The target was 8-oxo-dGTP diphosphatase from Bacillus.

Target sequence: MTIPSYKLSVAICVLNKKGEILLVKNKIRGWEFPGGYVDYGETIGEAAVREVKEETGTDIRLTRFLGFEQNIEKQTLISIFEGVHLRGELKKSNETLDVGYFSETLAQQKITRPVYKERIRRCLNPAMIPFSIYYINN

Starting nanobody, numbered sequentially rather than by an antibody scheme: EVQLQASGGGLVQAGGSLRLSCAASRSLDDFLFMGWYRQAPGKQRELVASIIVNDRTSYPDSVKGRFAISRDNAENTVYLQMNSLKPEDTAVYYCNTFGEGEGDFWGQGTQVTVSS

Predicted structure:
């Protein structure tokens, strides 16, 4: 008997002192929040800090939980956090094309996937936090 | 080497109000996070208000709409306005900050007691 399973991942809305949003450029998906899968043996929060460090070279501190997204097609539950930039110079990883901090306006211009545009809008709107949303097609 | 002085606690009847103050020894612009925590006897310490970059504020459901965090950069002071107080708000209240490359700084607690 096979028990259904979902992959667990994180995405992080990281803000710097200027209130700019950290994005990474994925080869296939384009600009997005830093994030990735939660490894065995770590907490969801530990994964969030680790993924930001690996993908961007920055140390962050998580400040609150923002919500869940459920990707039905990819069988993934995405836990989304707010964090603030502590230290470190931006460095892209081998798997990313670019990394940067952007104003909300510029971030919306750079992000091409509608799901990711909506993600930023929800994360920045206190009235929508915490959120629990799903999408079937991506 | 940041000093935080919390004050404004006291005894108040249910439905009343108090304003807590947390005076910092340096500019509030040095901090990434400023928050108020509370701890009642036998309970875990809980965050009840926070303010971060761009003055983004956050509150748990237990106090949302009743508590408001604010800051006064000229006085290097963070405030917690507490309205519609309930006996369950009785606790020692602590202010906390952190900044770039620095650990957490904590104020001394200030007791808030809400009588029925």
């Amino acid at each position: 008997m096979t028990i259904p399973s979902y992959k667990l991942s994180v995405a992080i809305c990281v803000l710097n002192k200027k209130g700019e949003i950290l994005l990474v450029k994925n080869k296939i998906r384009g600009w997005e929040f830093p994030g990735g899968y939660v490894d065995y043996g770590e907490t969801i929060g530990e994964a969030a800090v680790r993924e930001v460090k690996e993908e961007t070279g920055t140390d962050i501190r998580l400040t609150r939980f923002l919500g869940f997204e459920q990707n039905i097609e990819k069988q993934t539950l995405i836990s989304i956090f707010e964090g603030v930039h502590l230290r470190g110079e931006l460095k892209k990883s081998n798997e990313t094309l670019d990394v940067g901090y952007f104003s909300e306006t510029l971030a919306q211009q750079k992000i091409t996937r509608p799901v990711y545009k909506e993600r930023i809008r929800r994360c920045l709107n206190p009235a929508m936090i915490p959120f629990s949303i799903y999408y079937i097609n991506n | 080497e940041v000093q935080l002085q919390a004050s404004g606690g006291g005894l108040v009847q249910a439905g009343g109000s108090l304003r807590l103050s947390c005076a910092a020894s340096r500019s509030l612009d040095d901090f990434l996070f400023m928050g108020w925590y509370r701890q009642a006897p036998g309970k875990q310490r809980e965050l009840v208000a926070s303010i971060i970059v761009n003055d983004r504020t956050s509150y748990p459901d237990s106090v949302k709409g009743r508590f408001a965090i604010s800051r006064d950069n000229a006085e290097n002071t963070v405030y917690l306005q507490m309205n519609s107080l309930k006996p369950e708000d009785t606790a020692v209240y602590y202010c906390n900050t952190f900044g770039e490359g620095e650990g957490d700084f904590w104020g001394q607690g200030t007791q808030v007691t809400v009588s029925s």

All structures and outcomes described here were computed, not measured, and real binding may differ.

## Design 1: positions 52 and 56

Ile52Leu/Arg56Tyr, in the nanobody's CDR2, was predicted to be severely damaging. Ile52 had rested against the target's Thr63 and Glu82, while Arg56 had formed a salt bridge with Glu82, touched Leu15 and hydrogen-bonded to the Cys123 backbone. The variant could not be placed reliably. Tyrosine cannot replace the charge pairing, a plausible cause, although Leu52 may have contributed. The starting sequence remained the working design.

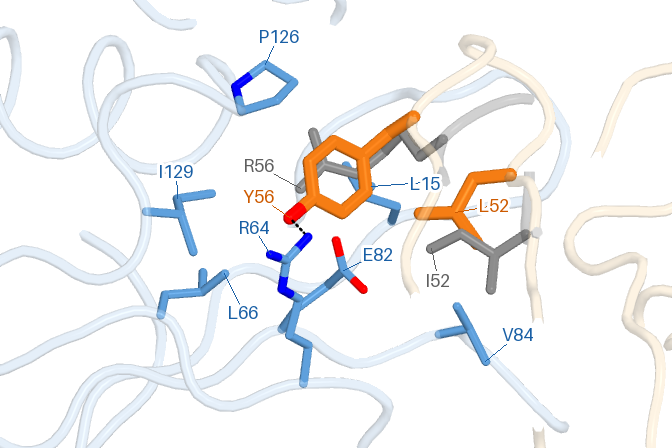
Arg56Tyr and Ile52Leu near the target's Leu15, Arg64 and Glu82, with old side chains in gray, new ones in orange and target residues in blue. Here and below, any dashes link polar atoms that lie close in one sampled model; only those that persist from model to model count as bonds in the text.

## Design 2: positions 32 and 57

With Leu32Met/Thr57Val, computed binding went up. In CDR1, Leu32 had lain against the target's Lys17, Val84 and Leu86; the more flexible methionine exchanged Leu86 for Asn16. In CDR2, Thr57 had only grazed the target's Arg64, whereas Val57 hydrogen-bonded to it through the main chain. CDR3 also engaged, with Glu100 meeting the target's His85 and Gly101 forming a backbone-to-backbone hydrogen bond with Leu86. Neither mutation could be credited alone, and both entered the working design.

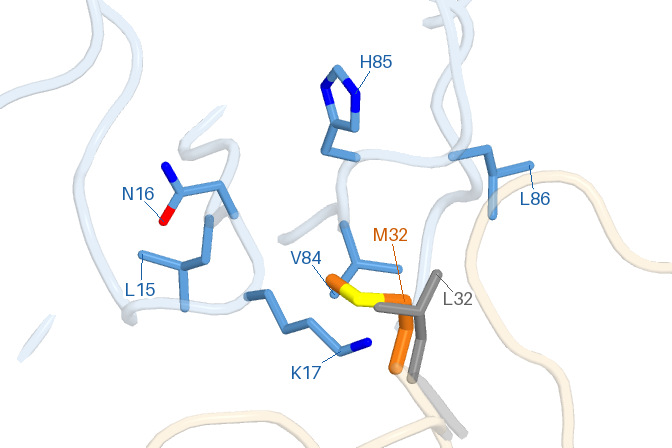
Leu32Met beside the target's Asn16, Lys17, Val84 and Leu86.

## Design 3: positions 58 and 99

Ser58Pro/Gly99Ala scored far below the working design and was discarded. The immediate contacts hardly changed: Pro58 still lay against the target's Arg64, and Ala99 remained at the edge of Leu86. However, the nanobody's Arg56 lost its bonds to Glu82 and Cys123. Proline may have distorted CDR2, and new contacts with the target's Arg61 and Thr63 apparently did not compensate.

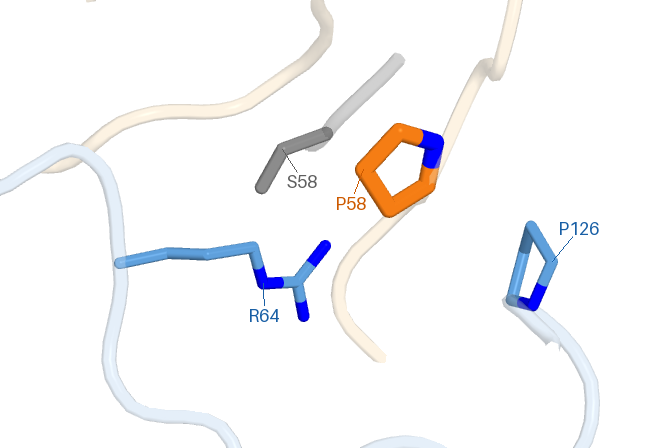
Ser58Pro with the target's Arg64 and Pro126.

## Design 4: position 98

Phe98Gln, in CDR3, was expected to enhance affinity and was carried forward. The phenyl ring had pressed against the target's Arg61, Val84 and Leu86. Glutamine kept the Leu86 contact and hydrogen-bonded to Arg61, whose guanidinium group is a good donor for an amide oxygen. The nanobody's Phe33 also settled against Arg61 and Thr63, and framework Tyr37 gained a hydrogen bond to Arg61. A slimmer, polar side chain seemed to let several residues gather around this arginine.

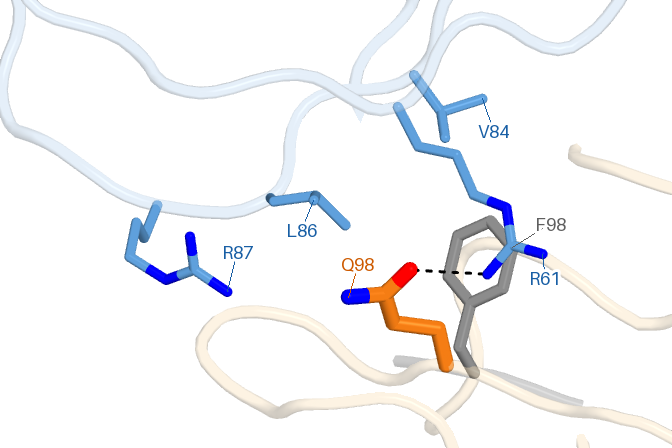
Phe98Gln among the target's Arg61, Val84 and Leu86.

## Design 5: positions 52 and 96

Ile52Leu/Asn96Arg was expected to reduce affinity sharply and was not kept. Ile52 had fitted against the target's Glu82 and Val84, and Asn96, at the base of CDR3, had hydrogen-bonded to Arg61. No dependable complex emerged. An arginine at 96 would probably face repulsion from Arg61, but Leu52 had now appeared in two heavily penalized designs, so its different branching was also suspect.

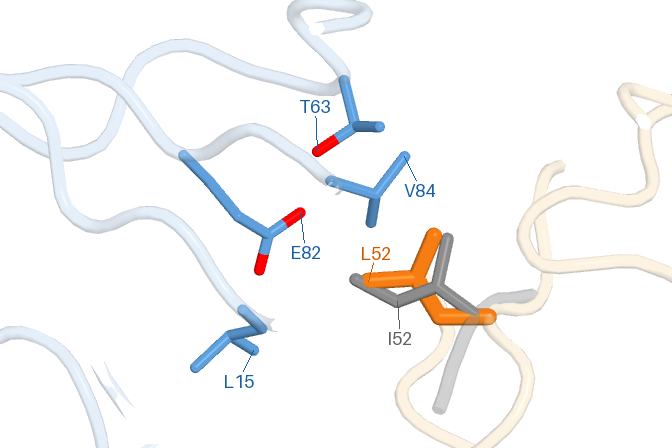
Ile52Leu, laid onto the earlier design's pose, near the target's Thr63, Glu82 and Val84.

## Design 6: positions 30, 54 and 96

Computed binding fell steeply with Asp30Glu/Asn54Tyr/Asn96Lys, leaving the working design unchanged. Asp30 and Asn54 had been peripheral, just brushing the target's Lys17 and Gly19, respectively. The variant had no reliable placement. Lysine again put a positive charge where Asn96 had bonded to the target's Arg61, consistent with repulsion, although crowding by Tyr54 could not be excluded.

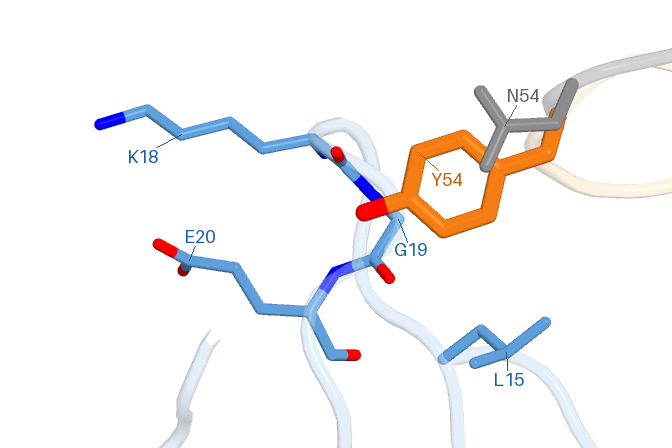
Asn54Tyr, laid onto the earlier design's pose, beside the target's Lys18, Gly19 and Glu20.

## Design 7: positions 32 and 57

The Met32Leu/Val57Ile variant was predicted to bind more weakly, so Met32 and Val57 stayed. Leucine returned to the target's Leu86 at the expense of Asn16, and the larger Ile57 lost the main-chain hydrogen bond to Arg64. The nanobody's Glu100 also stopped resting on His85. Much of what Design 2 had gained was thus undone, again without separating the two positions.

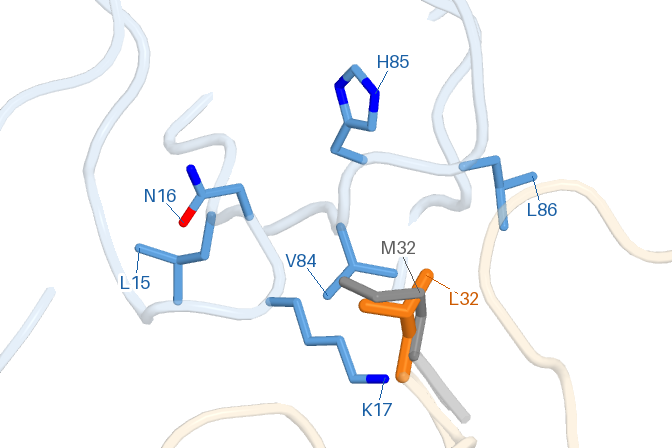
Met32Leu near the target's Asn16, Lys17, Val84 and Leu86.

## Design 8: positions 32, 53 and 56

Met32Gln/Val53Gln/Arg56Leu was predicted to be highly damaging and was set aside. Met32 had contacted the target's Asn16, Lys17 and Val84, Val53 had covered Leu15 and Gly19, and Arg56 had paired with Glu82. The nanobody now adopted a different pose, with Gln32 against the target's Pro114, Gln53 barely reaching it, and Leu56 on Tyr135 and Asn137. Losing two nonpolar side chains and a salt bridge together probably left too little to hold the original arrangement.

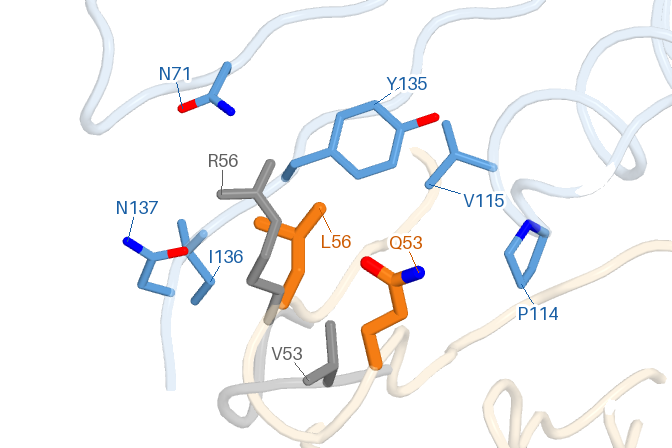
Arg56Leu and Val53Gln, with the old binder laid onto the new pose, near the target's Pro114, Tyr135 and Asn137.

## Design 9: positions 58, 96 and 103

Ser58Asn/Asn96Leu/Gly103Arg was predicted to be advantageous, and all three mutations joined the working design. Ser58 had simply lain against the target's Arg64; the longer asparagine added a hydrogen bond. Leu96 gave up the hydrogen bond to the target's Arg61, suggesting that this bond was dispensable. Position 103 in CDR3 made no consistent contact before or after. The new bond to Arg64 was the most visible explanation, though it was not tested alone.

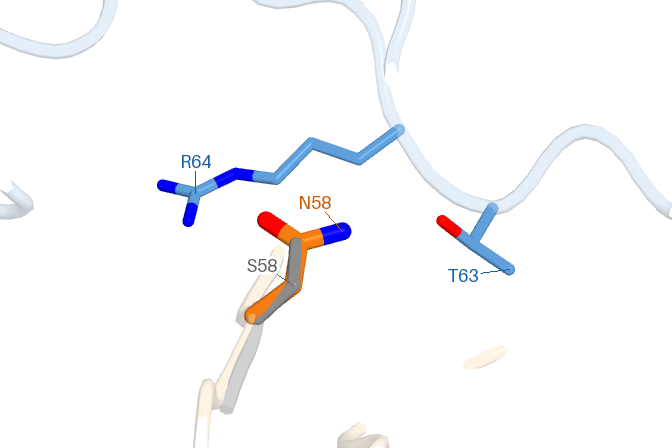
Ser58Asn next to the target's Thr63 and Arg64.

## Design 10: position 101

Gly101Thr lowered computed binding and was dropped. Glycine had allowed a hydrogen bond between the backbones of CDR3 and the target's Leu86. With threonine, the main chain at both 100 and 101 bonded to the target's Arg87 instead, and Glu100 no longer rested on His85. A branched side chain may have prevented the loop conformation available to glycine.

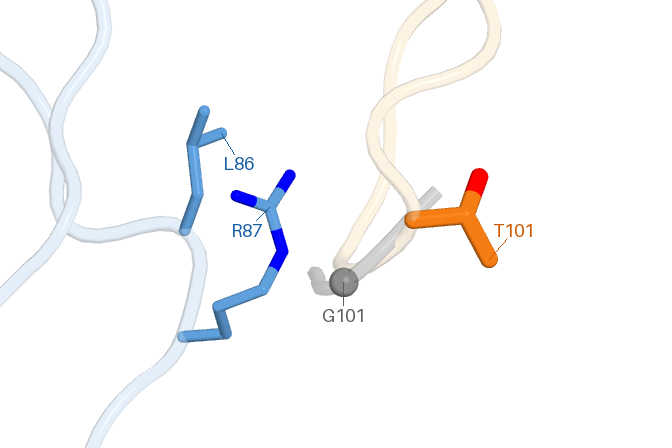
Gly101Thr alongside the target's Leu86 and Arg87.

## Design 11: positions 53 and 57

Val53Ala/Val57Pro was expected to reduce affinity greatly, and both valines were retained. Val53 had sat on the target's Leu15 and Gly19, whereas the smaller alanine only skimmed Asn16, Lys17 and Gly19. Pro57 preserved the main-chain hydrogen bond to Arg64, but the nanobody's Glu100 lost its close fit with His85. Uncovering the hydrophobic Leu15 was a likely cost, perhaps compounded by strain from proline.

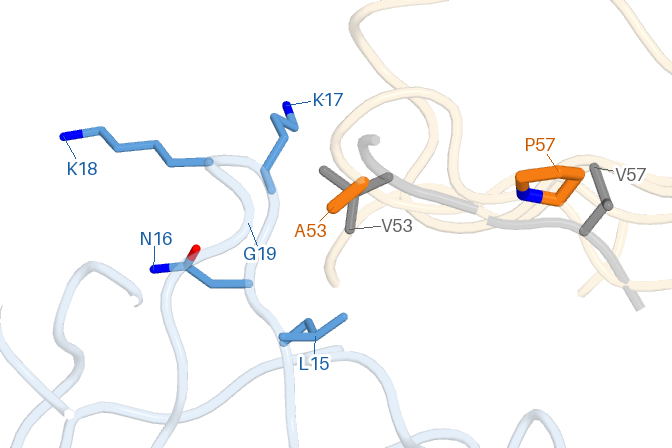
Val53Ala and Val57Pro, shown with the target's Leu15 through Gly19.

## Design 12: position 100

Glu100Asp scored below the working design and was not adopted. Glutamate had both lain against the target's His85 and hydrogen-bonded to it. Aspartate, with the same charge but one methylene fewer, made only glancing contact with His85, Leu86 and Arg87. Reach therefore appeared to matter here, and negative charge alone was insufficient.

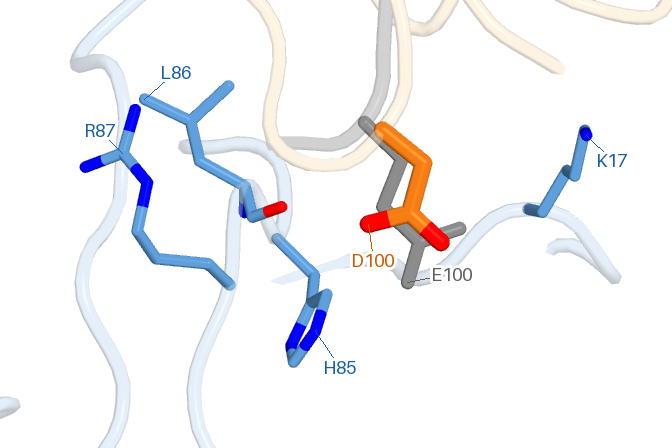
Glu100Asp near the target's His85, Leu86 and Arg87.

## Design 13: positions 58, 96 and 98

Asn58Ser/Leu96Asn/Gln98Phe, which restored three starting residues, was predicted to bind much more weakly and was rejected. Ser58 lost the hydrogen bond to the target's Arg64, and Asn96 found no stable partner. Phe98 regained Val84 but could not hydrogen-bond to Arg61, while the nanobody's Phe33 and Tyr37 lost their contacts with that arginine. This mirrored Design 4 and supported the value of amides facing both target arginines.

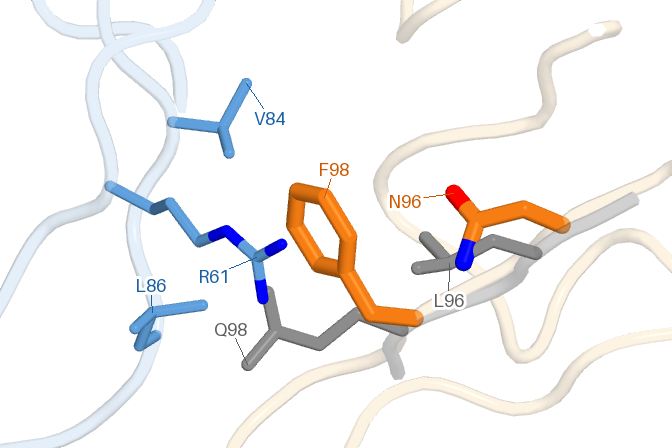
Gln98Phe and Leu96Asn with the target's Arg61, Val84 and Leu86.

## Design 14: positions 101 and 104

Gly101Asn/Asp104Gly brought a large drop in computed binding and was not carried forward. Gly101 had bonded to the backbone of the target's Leu86, and Asp104 had formed a salt bridge with Arg61. No trustworthy pose was obtained. Glycine at 104 necessarily removed the charge pair, and a side chain at 101 may have disturbed the loop, so two CDR3 attachments were probably compromised together.

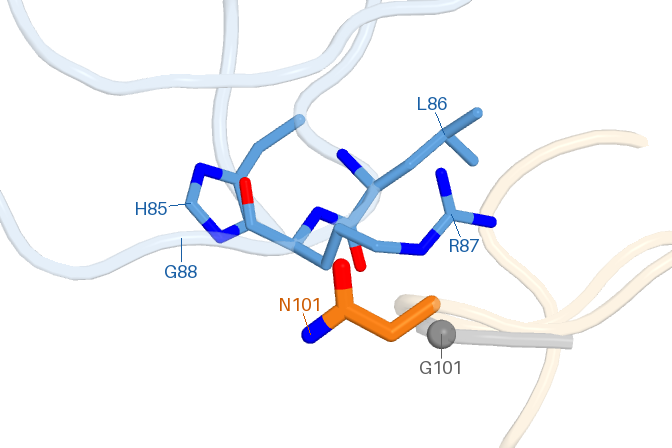
Gly101Asn, laid onto the earlier design's pose, near the target's His85, Leu86 and Arg87.

## Design 15: positions 33, 53 and 100

Phe33Lys/Val53Asn/Glu100Ile scored far below the working design, which stood unchanged. Phe33 had lain on the target's Arg61 and Thr63, Val53 on Leu15 and Gly19, and Glu100 on His85. The variant's position on the target was uncertain. Each mutation offered a possible mismatch: a positive charge beside Arg61, a polar group against Leu15, and a hydrocarbon unable to hydrogen-bond to His85.

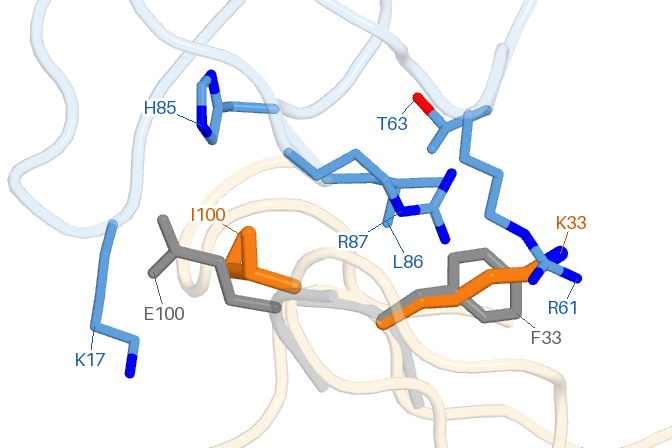
Glu100Ile and Phe33Lys, laid onto the earlier design's pose, near the target's Arg61, Thr63 and His85.

## Design 16: positions 30 and 98

Asp30Arg/Gln98Tyr was predicted to be strongly damaging and was discarded. Tyr98 lay against the target's Arg61 and Leu86 without reproducing glutamine's hydrogen bond. The nanobody's Phe33 and Tyr37 disengaged from Arg61, and Glu100 no longer rested on His85. As with phenylalanine, a ring at 98 seemed to obstruct the group around Arg61. Arg30, like aspartate, scarcely reached the target's Lys17, but the charge reversal may have added repulsion.

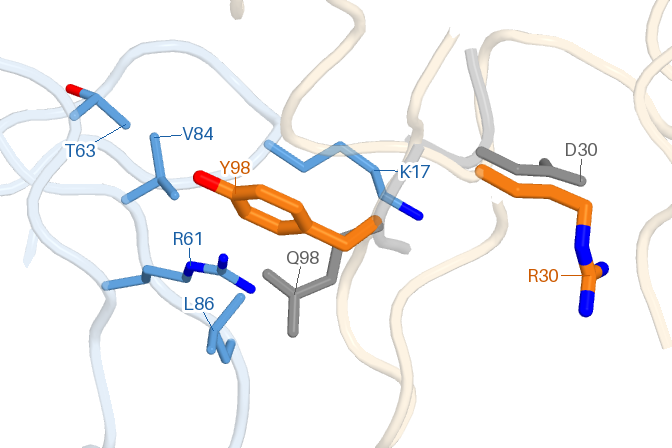
Gln98Tyr and Asp30Arg with the target's Lys17, Arg61 and Leu86.

## Design 17: positions 29, 33 and 101

Computed binding went down markedly with Asp29Asn/Phe33Trp/Gly101Ser, and none was kept. Position 29 in CDR1 went from grazing the target's Lys17 to a main-chain hydrogen bond with it. Trp33 occupied Arg61 and Thr63 as phenylalanine had, but the nanobody's Tyr37 lost its bond to Arg61, possibly through crowding. Ser101 switched from the target's Leu86 to Arg87, and Glu100 slipped off His85. This repeated the shift seen with threonine, suggesting that even a small side chain rearranged CDR3.

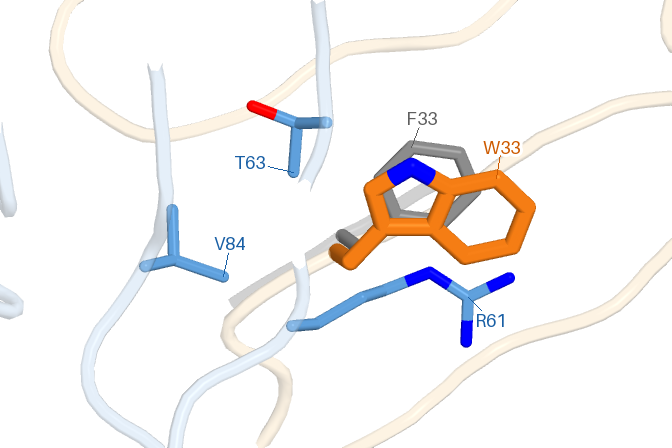
Phe33Trp beside the target's Arg61, Thr63 and Val84.

## The resulting nanobody

Design 9 was the best overall, carrying Leu32Met/Thr57Val/Ser58Asn/Asn96Leu/Phe98Gln/Gly103Arg. It was predicted to bind much more tightly than the starting nanobody, and its interface was modelled with confidence.

Final sequence: EVQLQASGGGLVQAGGSLRLSCAASRSLDDFMFMGWYRQAPGKQRELVASIIVNDRVNYPDSVKGRFAISRDNAENTVYLQMNSLKPEDTAVYYCLTQGEGERDFWGQGTQVTVSS

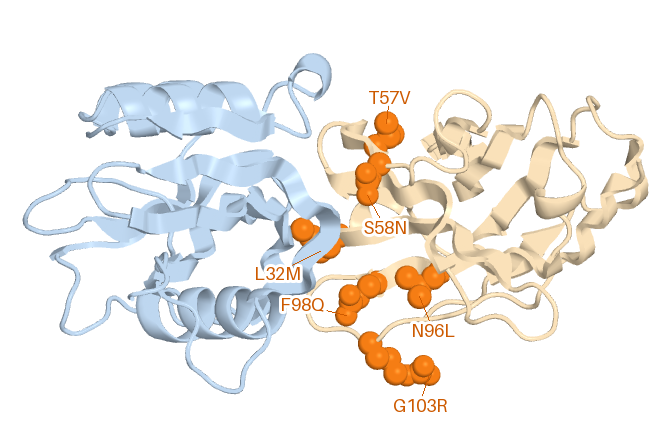
The whole final complex, with the target in pale blue, the nanobody in pale orange and side chains that differ from the start as orange spheres.

## What the target favored

The predictions favored hydrogen-bond acceptors and complementary charge at the target's two exposed arginines. Arg61 was surrounded by the nanobody's Gln98, Tyr37, Asp104 and Phe33, while Arg64 was met by Asn58 and the main chain of Val57. In CDR2, the long, positive Arg56 paired with the target's Glu82 and reached the Cys123 backbone, despite lying near Arg64.

Medium-sized nonpolar side chains completed the fit: Met32 against the target's Asn16, Lys17 and Val84, Ile52 against Glu82 and Val84, and Val53 against Leu15 and Gly19. CDR3 did best with a glutamate at 100, long enough to reach the target's His85, and a glycine at 101 bonding to the Leu86 backbone.

Single mutations argued most directly against phenylalanine at 98, aspartate at 100 and threonine at 101. With less certainty, because other mutations accompanied them, the predictions also disfavored positive residues at 33 or 96, leucine at 52, small or polar residues at 53, proline at 57 or 58, and the loss of Arg56 or Asp104.